# Replacements in an antibody Fv against a DUF1659 protein

The target is the DUF1659 domain-containing protein from Caldicellulosiruptor owensensis: MPAKPLTGSLQLKLENGTTSTGRIRFKTLSYDIKPNAQDVDVYQVGQAIASLQSKPLYTIIRSNNFELLY

The starting Fv, with heavy (HC) and light (LC) chains each numbered sequentially: VH: DVQLVESGGGLVQPGGSRKLSCSASGFNFSVSEMHWVRQAPEKGLEWVAYIIGLLDITYYADTVKGRFTISRDDPKNTLFLQMTSLRSEDTAMYYCVRARLGLFGMDSAFWGQGTTLTVSS VL: DIVMTQATSSVPVTPGESVSISCRSSKSLPRSYGKNNLYWFLQRPGQSPQLLIYRASNRASGVPDRFSGSGSGTAFTLTISRLEAEDVGVYYCMQLGFEQSTFGAGTKLELK

All structures and binding changes here are computed predictions, not measurements.

## LC p.Phe98Leu

LC Phe98 rests against target Tyr31, Ile49 and Leu52. With leucine there, the binder is predicted to underperform the running best, which is the starting design. No reliable pose emerges, so the cause is unclear.

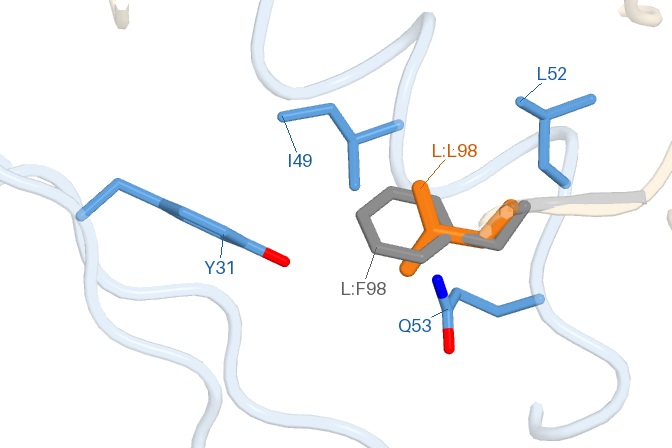
LC p.Phe98Leu, old side chain gray and new orange, with target Tyr31, Ile49, Leu52 and Gln53 in blue. Each close-up shows one of several predicted models, with close polar atoms joined by dashes; the text follows the consensus of the predictions, so the two can differ.

## HC p.Val31Leu, LC p.Arg31Gln, LC p.Leu96Ile

HC Val31 contacts target Asp41, LC Arg31 grazes target Gln53 and Ser54, and LC Leu96 meets target Leu52. Modeling suggests that these replacements greatly loosen binding. The complex is too uncertain to single out a culprit.

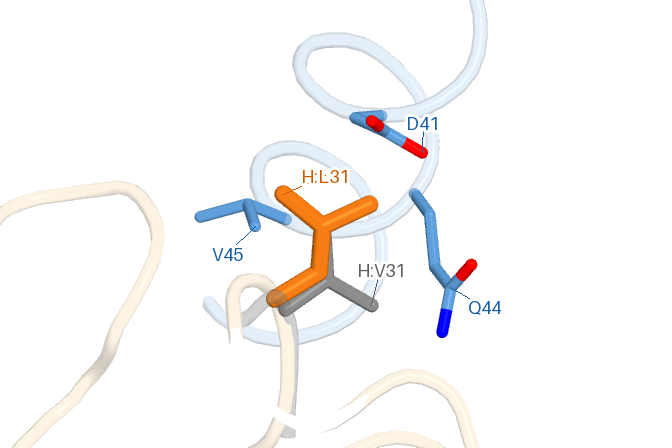
HC p.Val31Leu, overlaid on the earlier pose, with target Asp41, Gln44 and Val45.

## HC p.Ile52Val

HC Ile52, in CDR-H2, leans on target Ile49. The valine variant is a far weaker predicted binder than the running best. It cannot be placed reliably, but losing just one carbon may spoil a close hydrophobic fit.

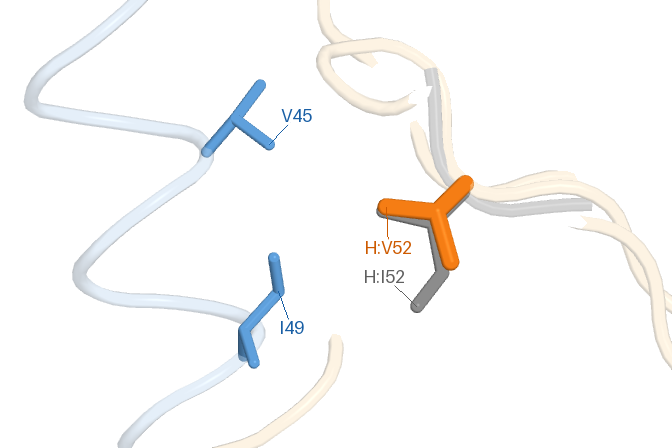
HC p.Ile52Val, overlaid on the earlier pose, with target Val45 and Ile49.

## HC p.Leu55Val, LC p.Gly97Thr, LC p.Phe98Leu

HC Leu55 contacts target Leu10, Tyr31, Ile33 and Val45. LC Gly97 skims target Leu52, while LC Phe98 covers target Tyr31, Ile49 and Leu52. With all three replacements, the binder is expected to outbind the running best, and they carry forward.

HC Val55 keeps target Tyr31 and Val45. LC Leu98 keeps target Ile49 and Leu52 and adds a backbone-to-backbone hydrogen bond with the latter, although CDR-L1 loses bonds to target Gln53 and Leu57. Since LC p.Phe98Leu alone was unfavorable, its companions evidently matter.

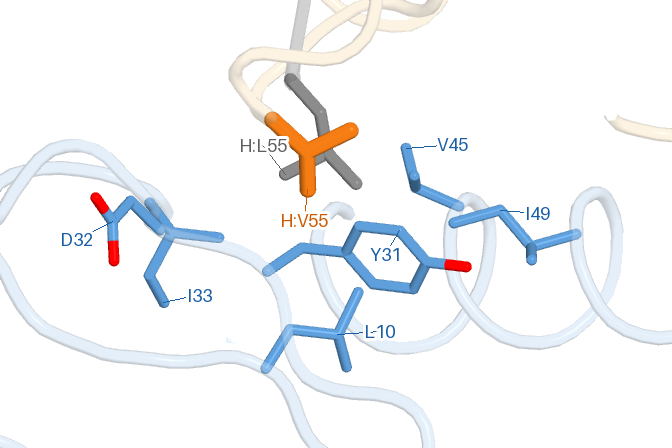
HC p.Leu55Val with target Leu10, Tyr31, Ile33 and Val45.

## LC p.Ser32Ala, LC p.Leu96Asp, LC p.Leu98Ile

LC Ser32 hydrogen-bonds to the backbone of target Ser51, and LC Leu96 and Leu98 both contact target Leu52. The model suggests that this combination loosens binding sharply. There is no dependable pose, though putting charged aspartate against a leucine is one plausible cost.

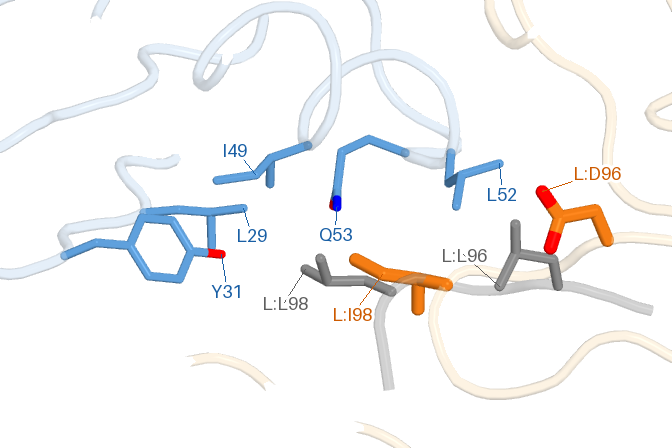
LC p.Leu98Ile and p.Leu96Asp with target Tyr31, Ile49 and Leu52.

## LC p.Leu96Phe

LC Leu96, in CDR-L3, sits against target Leu52. Set against the running best, the phenylalanine variant is a much weaker predicted binder. No trustworthy complex is available to show why the ring is disfavored in this background.

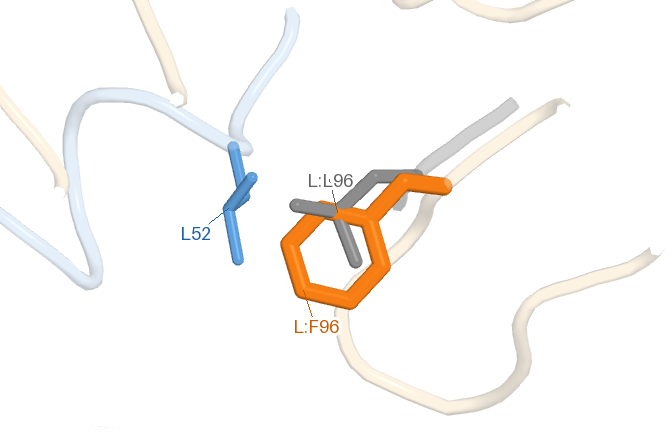
LC p.Leu96Phe with target Leu52.

## HC p.Val31Ser, HC p.Val55Met, LC p.Pro30His

HC Val31 contacts target Asp41 and Val45, HC Val55 contacts target Tyr31 and Val45, and LC Pro30 brushes target Ser54. With these replacements, the binder is predicted to trail the running best.

HC Met55 reaches more of the hydrophobic surface, but HC Ser31 loses target Val45 and LC Ser32 trades target Ser51 for Gln53. Those losses may outweigh the extra packing.

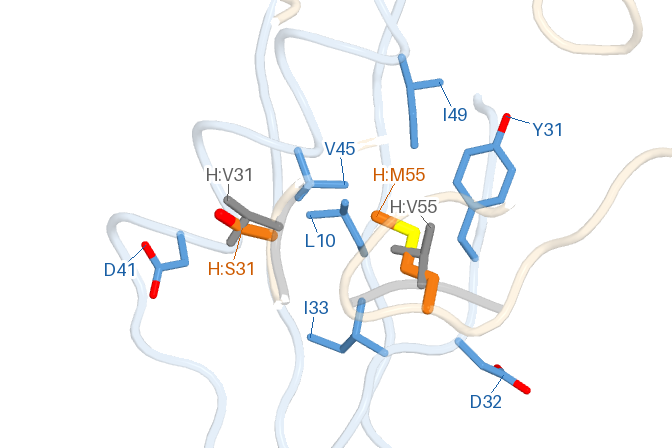
HC p.Val55Met and p.Val31Ser with target Tyr31, Asp41, Val45 and Ile49.

## HC p.Gly53Ser, LC p.Leu96Met, LC p.Leu98Phe

HC Gly53 grazes target Val45. LC Leu96 and Leu98 contact target Leu52, with LC Leu98 also bonding to its backbone. The modeled complex suggests that this set loosens binding.

LC Met96 still meets target Leu52, and LC Phe98 regains target Tyr31. However, the backbone bond disappears along with some CDR-H2 packing, and either loss could contribute.

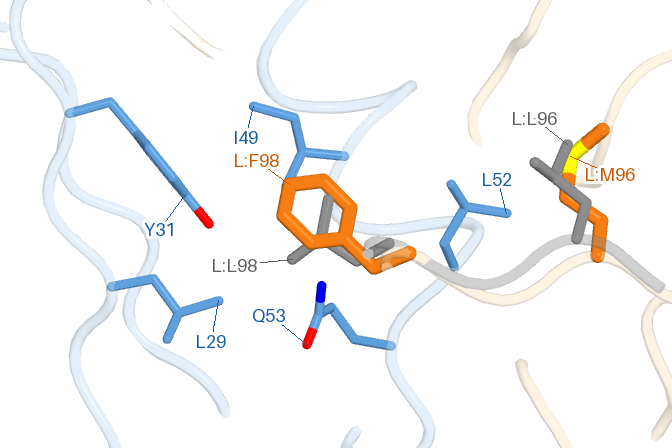
LC p.Leu98Phe and p.Leu96Met with target Tyr31, Ile49 and Leu52.

## HC p.Glu33Ile

HC Glu33, in CDR-H1, only just reaches target Leu52. The isoleucine variant is a stronger predicted binder and becomes the running best.

HC Ile33 lightly touches target Ala48 and Leu52, and HC Asn28 gains a hydrogen bond to target Asp41. Removing a charge beside nonpolar helix residues probably makes it easier to exclude water.

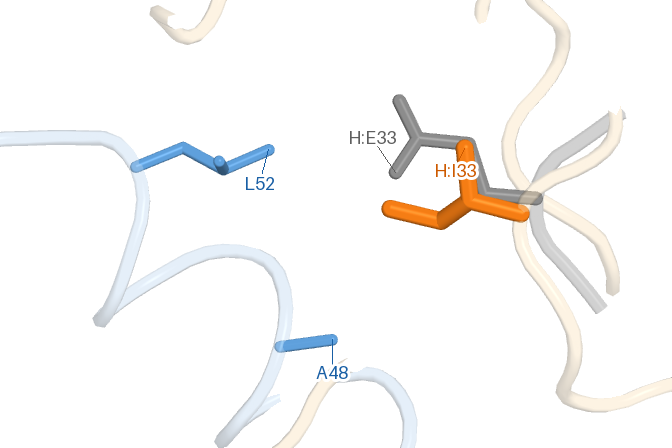
HC p.Glu33Ile with target Ala48 and Leu52.

## LC p.Asn37His

LC Asn37 hydrogen-bonds to the backbone of target Ser51. With histidine there, the binder is expected to underperform the running best. That bond survives, but the one between LC Leu98 and target Leu52 goes, perhaps because the bulkier ring shifts the local fit.

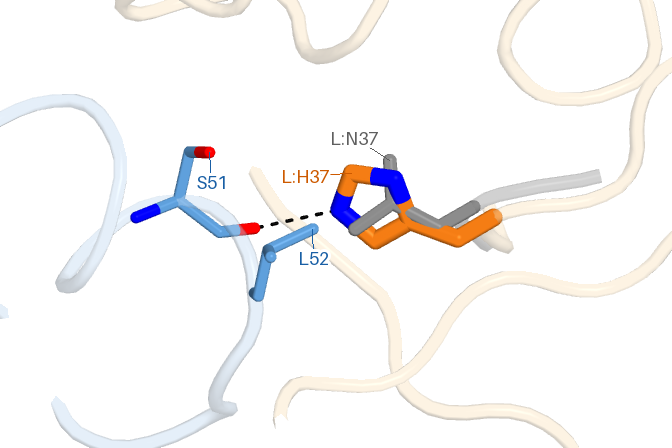
LC p.Asn37His with target Ser51 and Leu52.

## LC p.Leu96Phe alongside HC Ile33

LC Leu96 still lies against target Leu52. The modeled complex suggests that phenylalanine tightens binding, and it joins the running best.

The ring keeps that contact, although LC Ser32 loses its bond to target Ser51. Only HC p.Glu33Ile separates this variant from the earlier phenylalanine one, so the outcome depends on it. Possibly the ring needs the less polar surroundings.

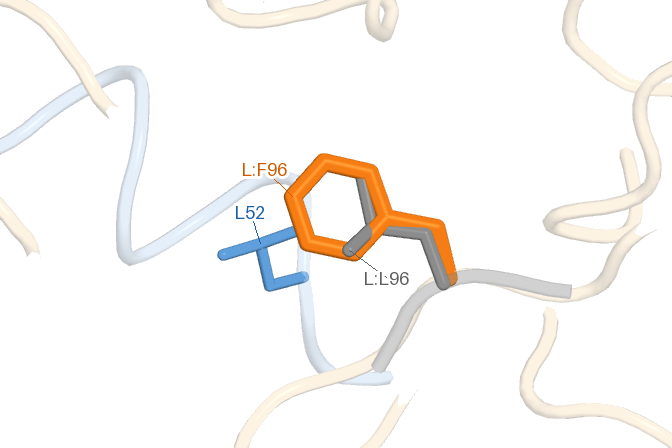
LC p.Leu96Phe with target Leu52.

## HC p.Leu103Asn, LC p.Arg31Thr, LC p.Thr97Leu

HC Leu103 rests on target Gln47, while LC Arg31 and Thr97 skim target Ser54 and Leu52, respectively. This variant is a far weaker predicted binder than the running best.

HC Asn103 makes only glancing contact, and HC Gly102 loses its hydrogen bond to target Ser51. A looser CDR-H3 may contribute, but the LC replacements cannot be excluded.

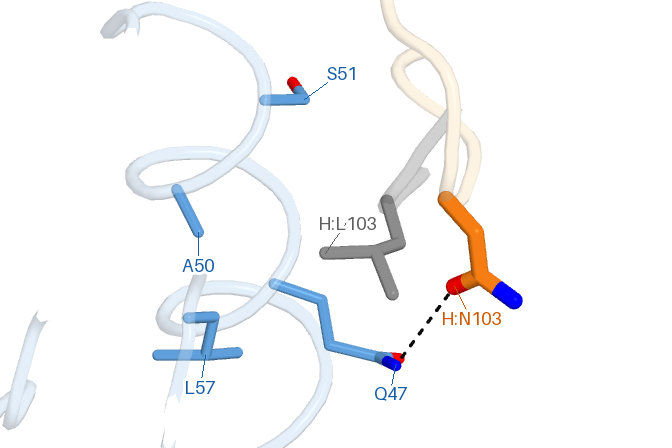
HC p.Leu103Asn with target Gln47, Ala50 and Ser51.

## HC p.Ile57Pro, LC p.Ser32Ala, LC p.Asn37His

HC Ile57 contacts target Tyr31. LC Ser32 grazes target Ser51, whose backbone bonds to LC Asn37. Carrying these replacements, the binder is predicted to fall behind the running best.

All three sites keep contact, but CDR-H3 loses interactions with target Gln47 and Ser51, and HC Asp56 approaches target Asp32. Charge repulsion may add to the cost already seen for histidine.

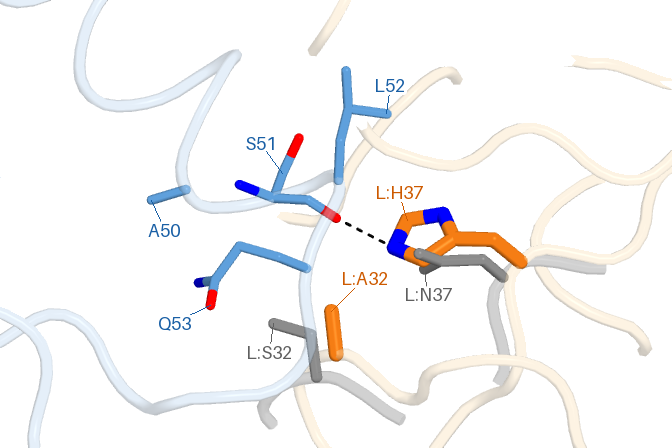
LC p.Asn37His and p.Ser32Ala with target Ser51, Leu52 and Gln53.

## LC p.Ser32Ala

LC Ser32 lightly touches target Ala50, Ser51 and Gln53. Modeling suggests that alanine leaves binding about the same, and serine stays. Alanine's contacts are similarly faint, and the hydroxyl probably matters little here because it has no bond to the target to lose.

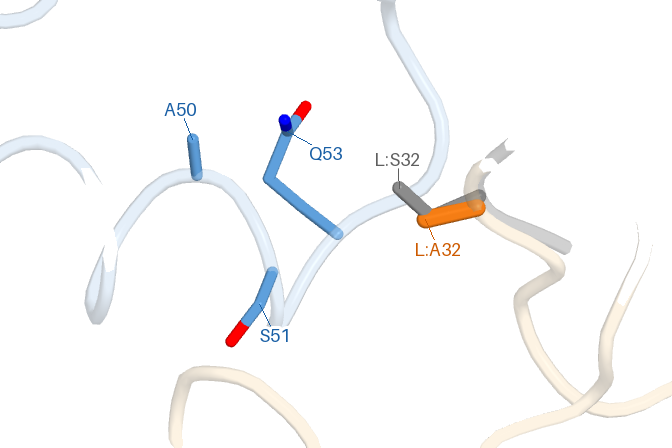
LC p.Ser32Ala with target Ala50, Ser51 and Gln53.

## HC p.Val55Leu, HC p.Leu101Ile, LC p.Phe96Leu

HC Val55 meets target Tyr31, HC Leu101 spans target Ala48 and Leu52, and LC Phe96 contacts target Leu52. Against the running best, this variant is a weaker predicted binder.

HC Leu55 packs more broadly, but HC Ile101 misses target Leu52 and HC Ile52 loses target Ile49. Poorer coverage of the helix is a plausible cause.

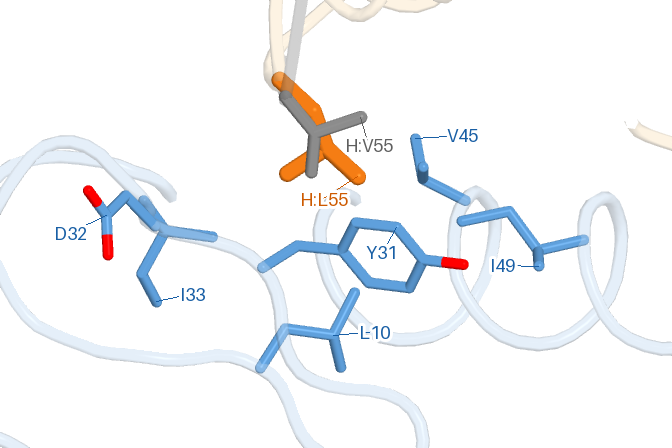
HC p.Val55Leu with target Leu10, Tyr31, Ile33 and Val45.

## HC p.Ile57Val, HC p.Arg100Glu, HC p.Phe104Tyr

HC Ile57 leans on target Tyr31, while HC Arg100 and Phe104 make no consistent target contact. With these replacements, the binder is expected to outbind the running best, and all three are kept.

HC Val57 retains its contact, HC Glu100 stays unengaged, and HC Tyr104 brushes target Ser51. LC Ser32 and Tyr33 close in on that serine, with LC Ser32 bonding to its backbone. This may outweigh lost contacts from HC Gly102 and Leu103 and a lost salt bridge between HC Asp74 and target Lys34, though no single replacement can be credited.

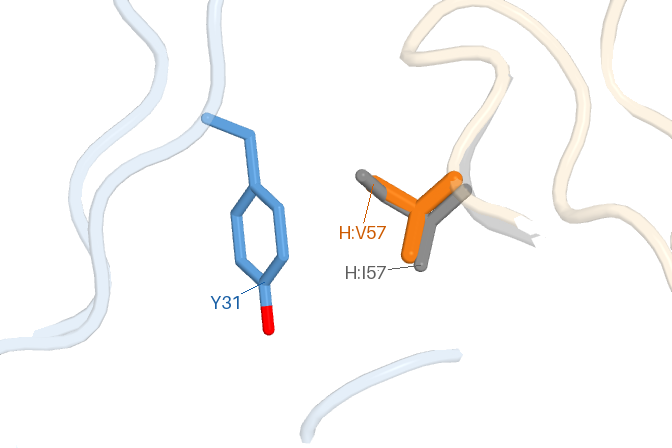
HC p.Ile57Val with target Tyr31.

## HC p.Ile52Tyr

HC Ile52 sits against target Ile49. The model suggests that tyrosine greatly loosens binding. The pose is unreliable, but together with the valine result this points to a site that is selective about size and shape.

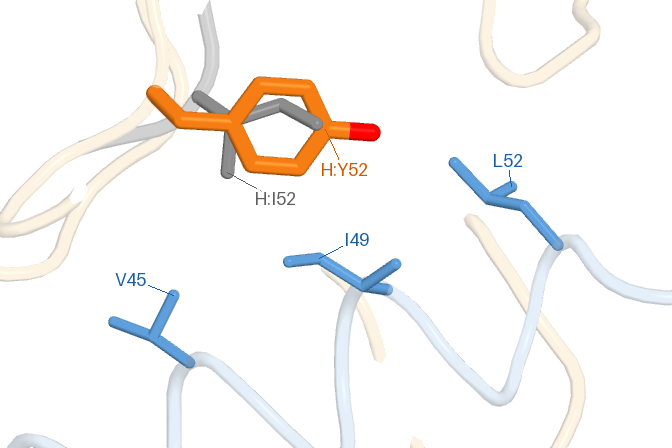
HC p.Ile52Tyr with target Val45, Ile49 and Leu52.

## HC p.Leu54Ile, LC p.Arg31Ile, LC p.Asn37Phe

HC Leu54 contacts target Ile33, Val42 and Val45. LC Arg31 skims target Gln53 and Ser54, and LC Asn37 grazes target Ser51 and Leu52. This variant is a much weaker predicted binder than the running best.

HC Ile54 and LC Phe37 add packing, and HC Gly105 gains hydrogen bonds to target Ser51, yet LC Ser32 and Tyr33 lose their hold on that serine. The new ring may displace them.

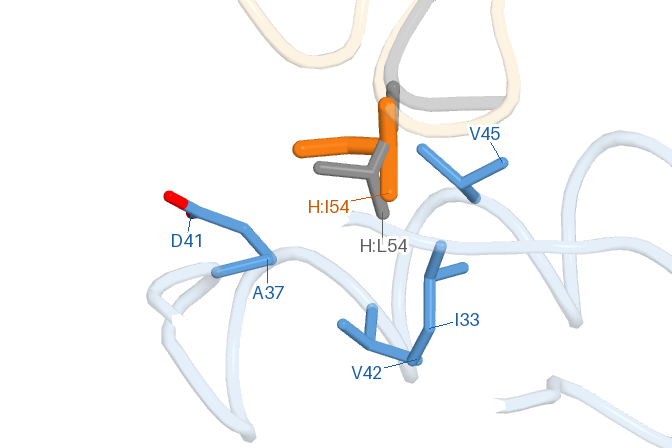
HC p.Leu54Ile with target Ile33, Ala37, Val42 and Val45.

## What the predictions favor

The best design overall: VH: DVQLVESGGGLVQPGGSRKLSCSASGFNFSVSIMHWVRQAPEKGLEWVAYIIGLVDVTYYADTVKGRFTISRDDPKNTLFLQMTSLRSEDTAMYYCVRAELGLYGMDSAFWGQGTTLTVSS VL: DIVMTQATSSVPVTPGESVSISCRSSKSLPRSYGKNNLYWFLQRPGQSPQLLIYRASNRASGVPDRFSGSGSGTAFTLTISRLEAEDVGVYYCMQFTLEQSTFGAGTKLELK

It carries HC p.Glu33Ile, p.Leu55Val, p.Ile57Val, p.Arg100Glu and p.Phe104Tyr, plus LC p.Leu96Phe, p.Gly97Thr and p.Phe98Leu. Its interface is confidently modeled, and its predicted binding is far stronger than the starting design's.

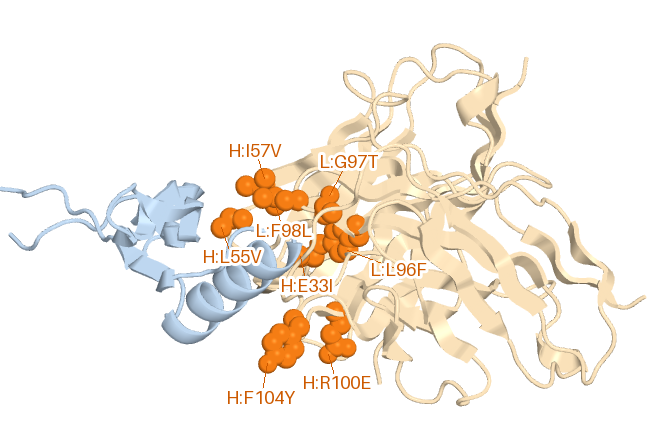
The final complex, target pale blue and binder pale orange, with replaced side chains as orange spheres.

The predictions favor hydrophobic coverage of the target helix: HC Val31, Leu54 and Val55 on target Val45, HC Ile52 and LC Leu98 on target Ile49, and HC Leu101 with LC Phe96 and Leu98 around target Leu52. LC Phe96 is favored with isoleucine at HC 33, but not with glutamate. HC Val55 and Val57 cover target Tyr31, while LC Ser32 and Leu98 hydrogen-bond to the target backbone.

They disfavor shrinking or enlarging HC Ile52 and putting rings at LC 37. Aspartate at LC 96 and replacing LC Arg31 also look risky, though both were tried only in combinations. Extra contacts are a poor guide when they come at the expense of the fit around target Ile49, Ser51 and Leu52.